Researcher: The target is nucleoid-associated protein A2V71_04020, from the bacterial candidate phyla. The site is a glutamate-rich surface of strands, with adjoining loops and helices.

Its sequence is: MFDKAKQLYGLQKKARAIQKELKETEVEAKAANGLVSVVFNGEQHIQEVLIDESLLKPENKRDLEKALQQCVAEAISRVQAIASEKMKAIAGDLNIPGM

The starting antibody Fv is: VH: QVQLVQSGAEVAKPGTSVKLSCKASGYTFGRFYIQWVKQRPGQGLEWIGTIDPGDGDAGYAQKFQGKATLTADKSSKTVYMHLSSLASEDSAVYYCARVRIKRMGVSPYWGQGTSVTVSS VL: DIVMTQSHLSMSTSLGDPVSITCKASQDIGSRLAWYQQKPGQSPRRLIYSASIRDIGVPDRFTGSGAGTDFTFTISSVQAEDLAVYYCQQGLTDALTFGGGTKLEIK

Modelled complex:
């Protein structure tokens, strides 16, 4: 009875620590040979968008749109991978089977 | 593509000065800081200072106050480092690197290095 | 300026073995620490930033951990191409100081 309450409290503390760590984590994704980049935090909140001035011309509209789409997709995928790795660590520490 | 191309090797006499260059290309020059790093033969990396090329504001390690001066030329997209009163301990490879301070997630880019030899 | 200390100047290991390199900061820097690799004759390359995040294209065998003042860089299974000097660098302040470096030698 008391052992399960201690386990639940320990899980909640670890979950809060990981959430704080993800909020402070930064991930960059780049496209267009580094001329377009985005930075997300581990909670998938966008932190920064960098677009080189050379792409700020009407003839570059399609290239810029493709680069931004690629950057956002890659950043989200990378953040999800980092979050998954951290969740697996919690599951292992608490001896919880599965992902 | 982001590139930092540094000037060629220098040989100088003690007591003279040298001006090294770091030419940036492939990005908006004033959007990123440039740091300079010293590495003596067989020694580690040593931070010299950092410049904001947008406004020319620069900060230096205490050891390099009065030794190194960083400037930027926006028209040529080039950062310069002037080393004064050269001595044998100034013989080293000097690197420039593009960084974005406060955003560690943003990848740095490094120049190829410039060798300075102070012959006595 | 924040002083970064790597206590070992060199370490020797065998191919396939794990190795860990430590770094201490003179003050609390949170997780704002990078690990650099420099191979002979080359410019430094960043492998890890924010103490534990691998840069794109960095193999999984390179890991980083720690926070505050104590940091560890680990290669889980050393490869021949890992012959290099490894540096920590703090990223808390504009004075981006480096540790003294740790040379990895492969027997």
């Amino acid at each position: 009875m008391f052992d399960k309450a201690k386990q639940l409290y320990g899980l909640q503390k670890k979950a809060r620590a990981i959430q704080k760590e993800l909020k402070e984590t930064e991930v960059e994704a780049k496209a267009a040979n580094g001329l377009v980049s985005v930075v997300f935090n581990g909670e998938q909140h966008i932190q920064e968008v960098l677009i080189d001035e050379s792409l700020l011309k009407p003839e570059n509209k399609r290239d810029l749109e493709k680069a931004l789409q690629q950057c956002v997709a890659e950043a989200i995928s990378r953040v999800q991978a980092i979050a998954s790795e951290k969740m697996k660590a919690i599951a292992g520490d608490l001896n919880i089977p599965g992902m | 593509q982001v590139q930092l191309v540094q000037s060629g090797a220098e040989v100088a006499k003690p007591g003279t000065s040298v001006k090294l260059s770091c030419k940036a290309s492939g990005y908006t020059f004033g959007r990123f800081y440039i740091q300079w790093v010293k590495q003596r033969p067989g020694q580690g990396l040593e931070w010299i200072g950092t410049i904001d090329p947008g406004d020319g504001d620069a900060g230096y390690a205490q050891k390099f106050q009065g030794k190194a001066t960083l400037t930027a030329d926006k028209s040529s997209k080039t950062v310069y480092m002037h080393l004064s009163s050269l001595a044998s301990e100034d013989s080293a490879v000097y690197y420039c690197a593009r960084v974005r301070i406060k955003r560690m997630g943003v990848s740095p880019y490094w120049g190829q290095g410039t060798s300075v030899t102070v012959s006595s | 300026d924040i002083v970064m200390t790597q206590s070992h100047l060199s370490m020797s290991t065998s191919l396939g073995d794990p190795v860990s390199i430590t770094c201490k900061a003179s003050q609390d820097i949170g997780s704002r620490l990078a690990w650099y690799q420099q191979k002979p004759g080359q410019s430094p390359r960043r492998l890890i930033y924010s103490a534990s995040i691998r840069d794109i294209g960095v193999p999984d065998r390179f890991t980083g951990s720690g926070a505050g003042t104590d940091f560890t860089f680990t290669i889980s299974s050393v490869q021949a191409e890992d012959l290099a000097v490894y540096y920590c660098q703090q990223g808390l302040t504009d004075a981006l100081t480096f540790g003294g470096g740790t040379k990895l030698e492969i027997k």

Modeller: The structures are computed rather than measured, and every verdict on binding is a prediction drawn from scoring a modelled interface. Numbering is sequential along each chain. Binder residues are marked VH or VL, and all others belong to the target.

Researcher: What comes of VH Ser107Arg with VL Ile53Tyr?

Modeller: That design is far inferior to the start by the score. Originally, VH Ser107 in CDR-H3 hydrogen-bonds to Glu28, and VL Ile53 in CDR-L2 rests against Thr25 and Ile82. The larger replacements may crowd these spots, but the variant cannot be placed reliably on the target.

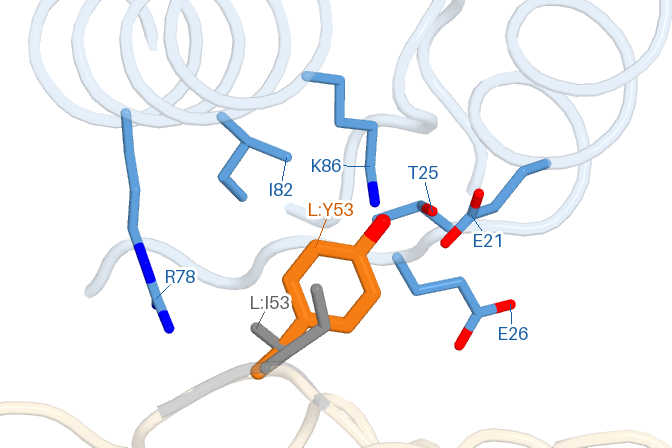
VL Ile53Tyr is overlaid on the earlier pose near Thr25 and Ile82, with the old side chain gray, the new one orange and target residues blue. Throughout, dashed lines are the polar contacts of just the one model drawn; the discussion ignores those that don't recur across predictions.

Researcher: And VH Thr28His with VH Gly105Lys?

Modeller: They are predicted to diminish binding sharply. VH Thr28 in CDR-H1 hydrogen-bonds to Asp52, while VH Gly105 in CDR-H3 grazes Glu26 and Glu28. Lysine might suit those acids in charge yet need more room than glycine leaves. With no dependable pose, that remains a guess.

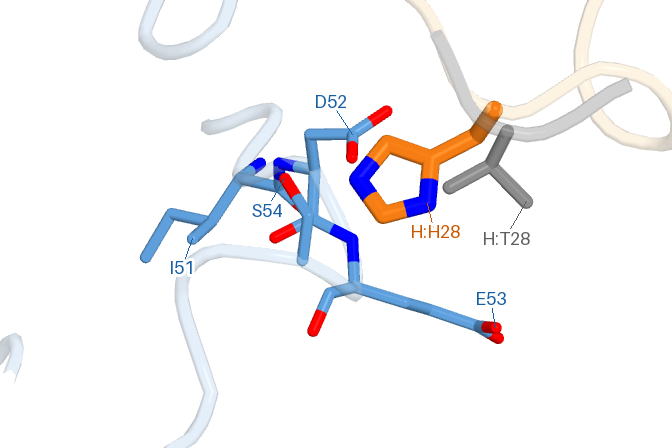
VH Thr28His is overlaid on the earlier pose beside Asp52 and Glu53.

Researcher: What about VH Thr28Asp and VH Ser107Glu?

Modeller: The design is about level by the score, so the start remains the running best. VH Asp28 loses the hydrogen bonding to Asp52. VH Glu107 keeps its backbone hydrogen bond to Glu28 and adds a salt bridge to Lys30, so gain and loss may cancel.

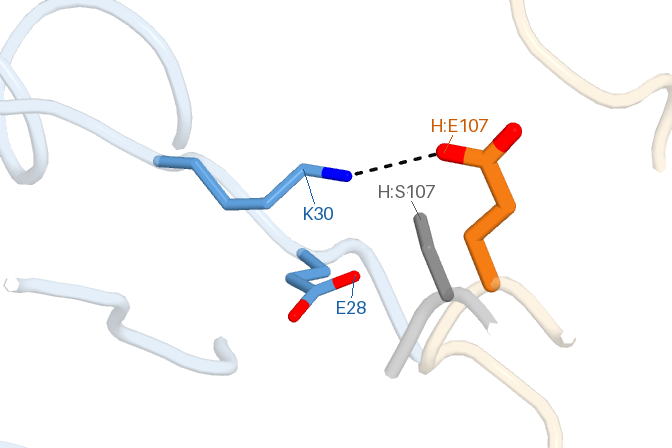
VH Ser107Glu appears with Glu28 and Lys30.

Researcher: How do VH Arg100Gln, VL Ser52Asn and VL Asp55Tyr fare?

Modeller: They are expected to hurt badly. Neutral glutamine cannot reproduce the salt bridge from VH Arg100 in CDR-H3 to Glu48. In CDR-L2, VL Ser52 only brushes Glu21 and VL Asp55 has no stable contact. That makes the arginine my main suspect, although no reliable pose emerges.

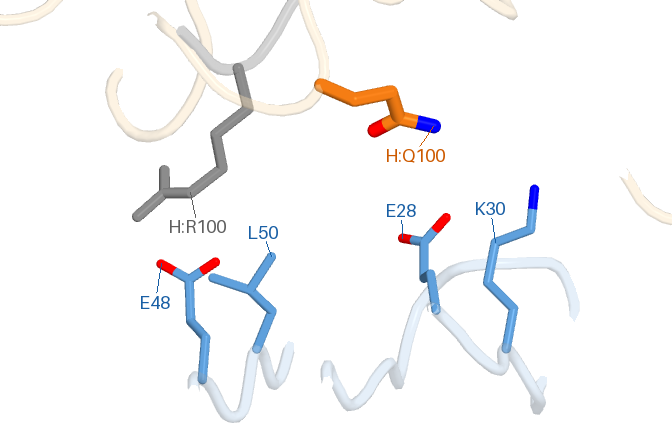
VH Arg100Gln is overlaid on the earlier pose near Glu48 and Leu50.

Researcher: What about VH Val106Pro with VL Gly30Arg?

Modeller: This pair is predicted to boost binding and becomes the running best. VH Pro106 lies against Glu28 as the valine does, and its ring may stiffen CDR-H3. In CDR-L1, VL Arg30 forms a salt bridge with Glu24, where glycine offers no lasting contact. Either mutation could be responsible.

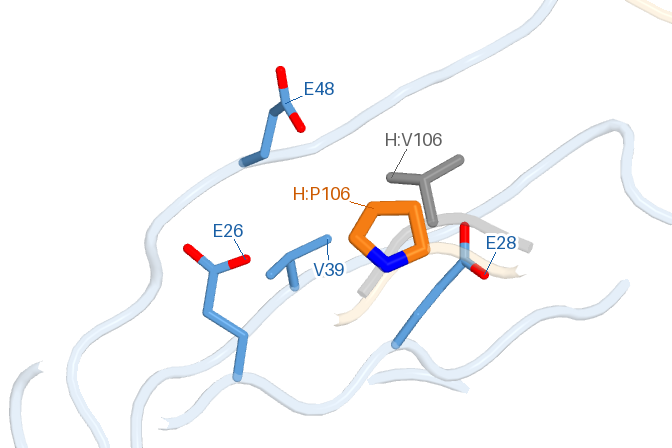
VH Val106Pro appears with Glu26, Glu28 and Val39.

Researcher: From there, what do VH Arg100Trp, VH Arg103Glu and VL Ser52Glu do?

Modeller: The design underperforms severely in silico. In the running best, VH Arg100 pairs with Glu48, VH Arg103 pairs with Glu26 and Glu48, and VL Ser52 skims Glu21 and Lys86. Removing positive charges and adding negative ones probably repels this acidic surface, though the variant's placement is uncertain.

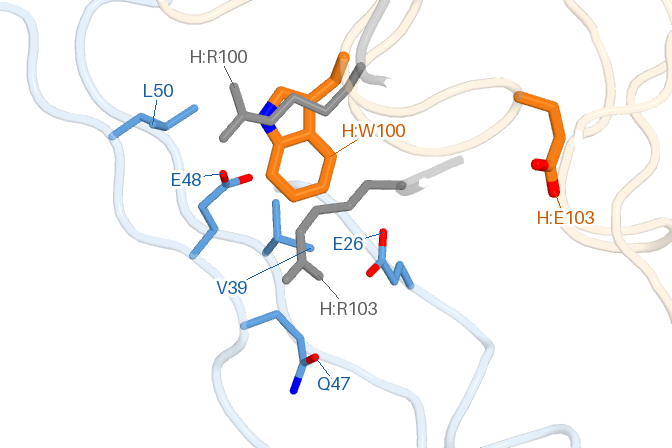
VH Arg100Trp and VH Arg103Glu are overlaid on the earlier pose near Glu26 and Glu48.

Researcher: And VH Arg103Ala, VH Ser107Glu and VL Arg30Ser?

Modeller: Predicted binding hardly changes, and these mutations are not kept. VH Ala103 still touches Glu26 but has no salt bridges, while VH Glu107 and VL Ser30 lose steady contact. A new backbone hydrogen bond between VH Met104 and Glu24 may compensate, but the contacts do not fully explain the tolerance.

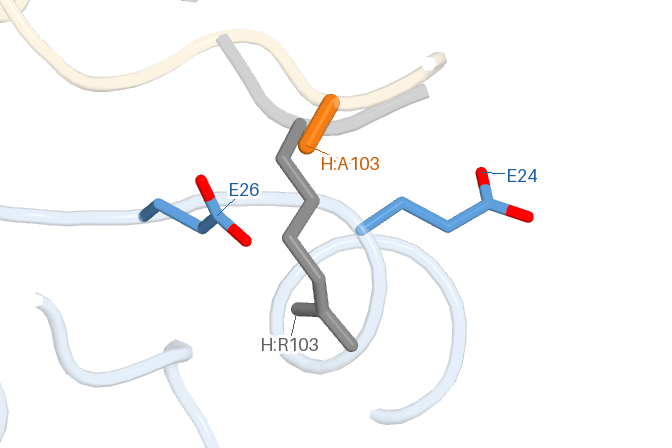
VH Arg103Ala appears near Glu24 and Glu26, with the old binder overlaid on the new pose.

Researcher: What happens with VH Pro53Leu and VH Lys102Ser?

Modeller: That design is superior by the score, and both mutations carry forward. In CDR-H3, VH Ser102 nestles against Glu26 and hydrogen-bonds to it, whereas the lysine has no steady partner. A short hydroxyl may simply fit better here than a long, flexible cation. VH position 53, in CDR-H2, has no stable contact before or after, though it could act indirectly. Elsewhere, VL Arg32 and VL Ser50 gain hydrogen bonds to the Glu24 backbone and Thr25 respectively, while VH Arg103 loses its bridge to Glu26 and VH Ser107 its bond to Glu28.

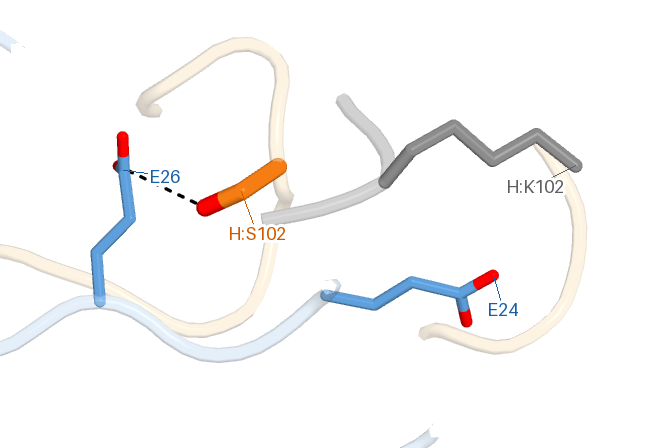
VH Lys102Ser appears near Glu24 and Glu26, with the old binder overlaid on the new pose.

Researcher: How about VH Phe32Tyr, VH Met104Thr and VL Arg54Thr?

Modeller: Together they are expected to help, giving a new running best. In CDR-H1, tyrosine's hydroxyl allows a hydrogen bond to Glu48, which phenylalanine only grazes. VH Thr104, like the methionine, bonds to the Glu26 backbone, but also fits against Thr25 and Glu26, and VH Gly105 gains a backbone bond to Glu26. VL Thr54 retains the backbone bond to Arg78. The recent hydrogen bonds from VL Arg32 and VL Ser50 disappear. A closer fit along the strand may outweigh that loss, but no single mutation can be credited.

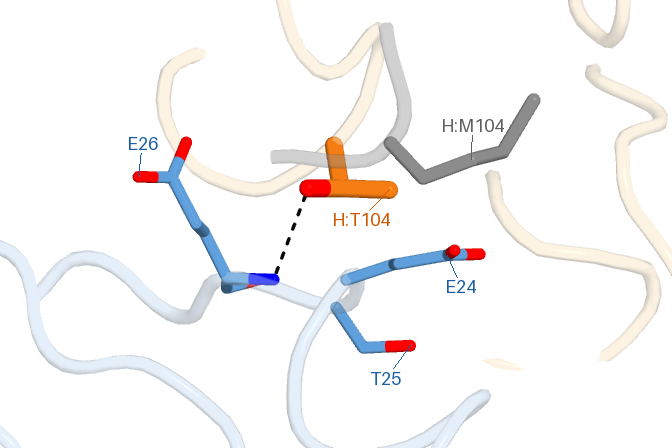
VH Met104Thr appears with Glu24, Thr25 and Glu26.

Researcher: What follows from VH Pro106Tyr with VL Ile53Lys?

Modeller: By the score, it is far inferior. VH Pro106 now sits against Glu28 and Val39, and VL Ile53 against Ile82. Tyrosine may be too bulky, and lysine is a poor partner for a hydrophobic side chain, but there is no trustworthy pose to check either idea.

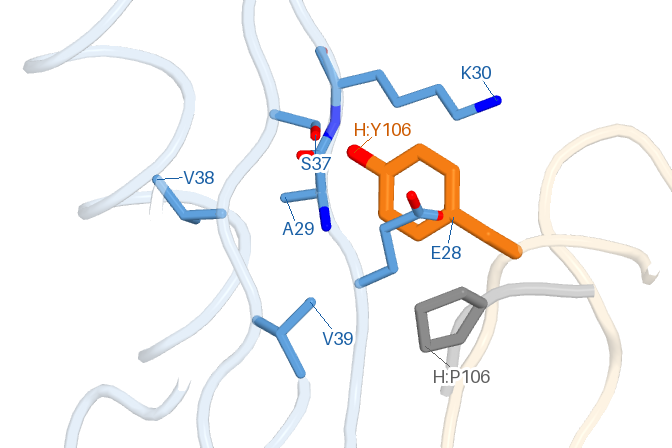
VH Pro106Tyr is overlaid on the earlier pose near Glu28, Lys30 and Val39.

Researcher: And VH Arg100Ile with VH Ser102Thr?

Modeller: Binding is predicted to diminish greatly. In the running best, VH Arg100 bridges Glu26 and Glu48 while leaning on Val39, and isoleucine cannot supply that charge. Threonine keeps the hydroxyl of VH Ser102 but adds a methyl group that could crowd Glu26. The new contacts are too uncertain to read.

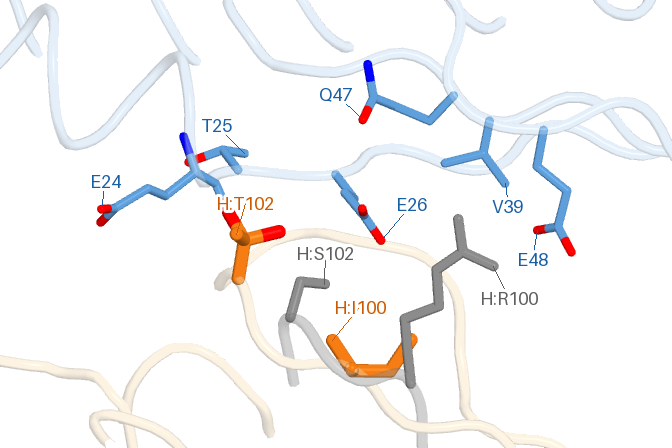
VH Ser102Thr and VH Arg100Ile appear with Glu26, Val39 and Glu48.

Researcher: What of VH Gly105Gln and VL Ser50Gly?

Modeller: In silico, the pair underperforms by a wide margin. VH Gly105 bonds backbone to backbone with Glu26, whereas VL Ser50 in CDR-L2 merely brushes Thr25. As with lysine at VH position 105, no convincing pose forms, which suggests that this close approach leaves little space for a side chain.

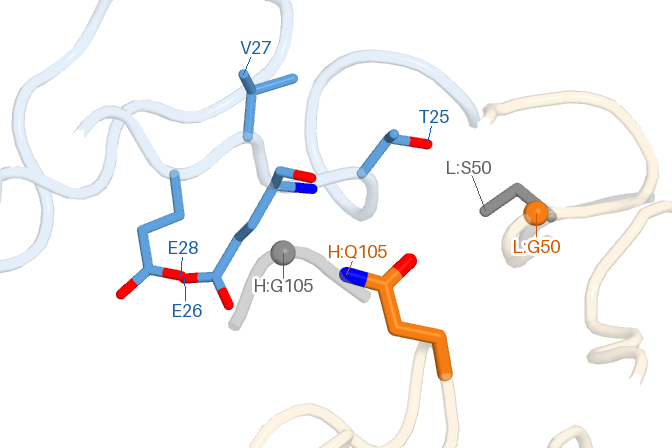
VH Gly105Gln and VL Ser50Gly are overlaid on the earlier pose near Thr25, Glu26 and Glu28.

Researcher: How does a design with VH Arg31His, VL Arg32His and VL Leu92Tyr compare?

Modeller: Those mutations are expected to hurt substantially. VH His31 loses the arginine's hydrogen bond to the Gln47 backbone, and VL His32 reduces a salt bridge with Glu24 to a glancing touch. Histidine is shorter and mostly neutral, which could explain both losses. VL position 92, in CDR-L3, has no steady contact either way.

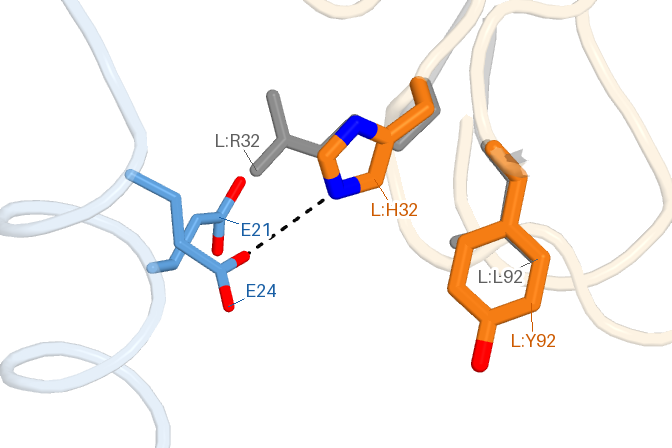
VL Arg32His and VL Leu92Tyr appear with Glu21 and Glu24.

Researcher: And VL Arg30His with VL Tyr49His?

Modeller: The design is markedly inferior by the score. The salt bridges from VL Arg30 to Glu21 and Glu24 vanish, as does the hydrogen bond from framework residue VL Tyr49 to the Glu26 backbone. The pose also shifts. Since an earlier design tolerates serine at VL position 30, losing the arginine may not be the whole explanation.

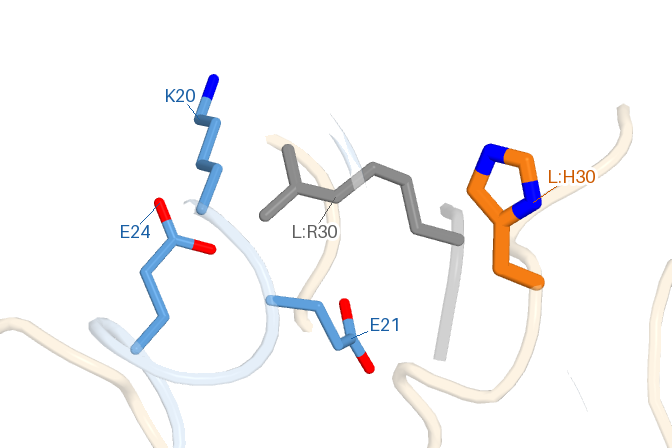
VL Arg30His appears with Lys20, Glu21 and Glu24.

Researcher: What about VH Thr104Leu with VH Pro106Val?

Modeller: They are predicted to diminish binding steeply. VH Leu104 loses threonine's packing and hydrogen bond, scarcely reaching Glu26. VH Val106 keeps Glu28 but loses Val39, and the intervening VH Gly105 loses its backbone bond. The loop seems to sit less snugly on the strand.

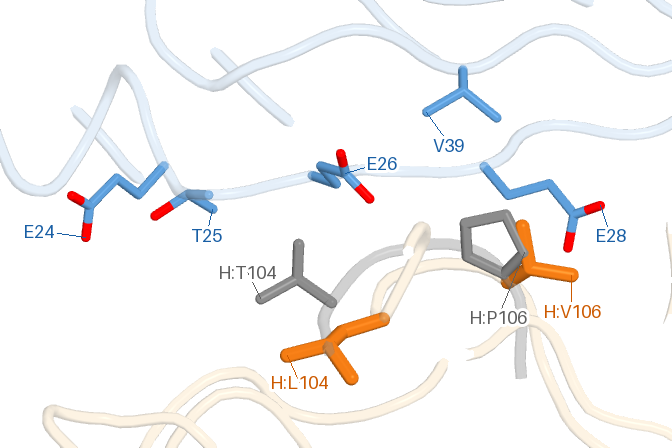
VH Thr104Leu and VH Pro106Val appear with Thr25, Glu26, Glu28 and Val39.

Researcher: And VH Arg100Asn, VH Ser102Leu and VH Pro106Ile?

Modeller: This design underperforms heavily in silico. It removes the charge facing Glu26 and Glu48, the hydroxyl beside Glu26, and the ring against Glu28 and Val39. Any of these could matter, and no credible pose is available to separate them.

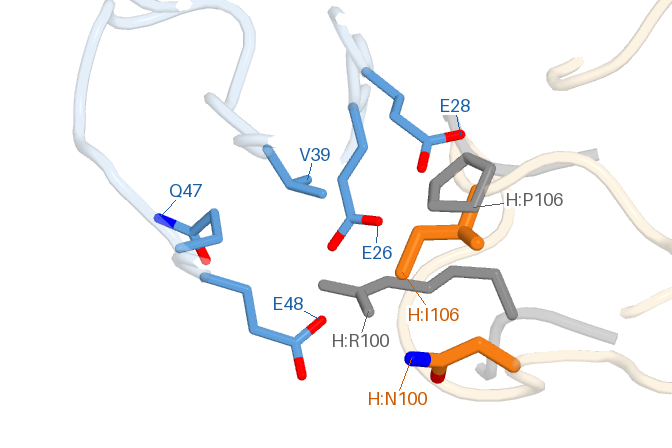
VH Pro106Ile and VH Arg100Asn appear with Glu26, Glu28, Val39 and Glu48.

Researcher: Which design is best overall?

Modeller: It carries VH Phe32Tyr, VH Pro53Leu, VH Lys102Ser, VH Met104Thr, VH Val106Pro, VL Gly30Arg and VL Arg54Thr. It is far superior to the start by the score, with moderate confidence in its predicted interface.

Its sequence is: VH: QVQLVQSGAEVAKPGTSVKLSCKASGYTFGRYYIQWVKQRPGQGLEWIGTIDLGDGDAGYAQKFQGKATLTADKSSKTVYMHLSSLASEDSAVYYCARVRISRTGPSPYWGQGTSVTVSS VL: DIVMTQSHLSMSTSLGDPVSITCKASQDIRSRLAWYQQKPGQSPRRLIYSASITDIGVPDRFTGSGAGTDFTFTISSVQAEDLAVYYCQQGLTDALTFGGGTKLEIK

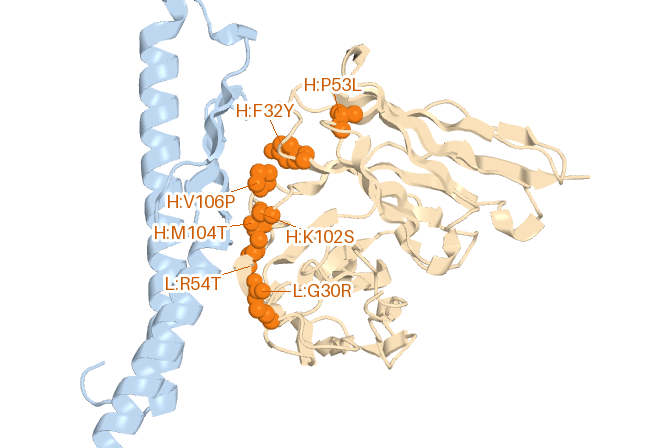
The whole final complex shows the target in pale blue, the binder in pale orange and side chains that differ from the start as orange spheres.

Researcher: So what does this target want from a binder?

Modeller: The predictions favor a CDR-H3 fitted closely around Glu26. That means arginine at VH 100 to bridge Glu26 and Glu48, small hydroxyl side chains at VH 102 and VH 104, glycine at VH 105 for backbone pairing, and proline at VH 106 against Glu28 and Val39.

Around that core, they favor VL Arg30 and VL Arg32 facing the acidic patch of Glu21 and Glu24, hydrogen bonding from VH Arg31, VH Tyr32 and VL Tyr49, and hydrophobic VL Ile53 against Ile82. Placement seems to matter more than total charge, since VH Lys102 and VL Arg54 are both replaced in improved designs.

The predictions disfavor designs that replace VH Arg100, enlarge VH Gly105 or VH Pro106, put tyrosine or lysine at VL 53, or swap contacting arginines for histidine. Because every design combines mutations, these preferences for individual positions remain inferences.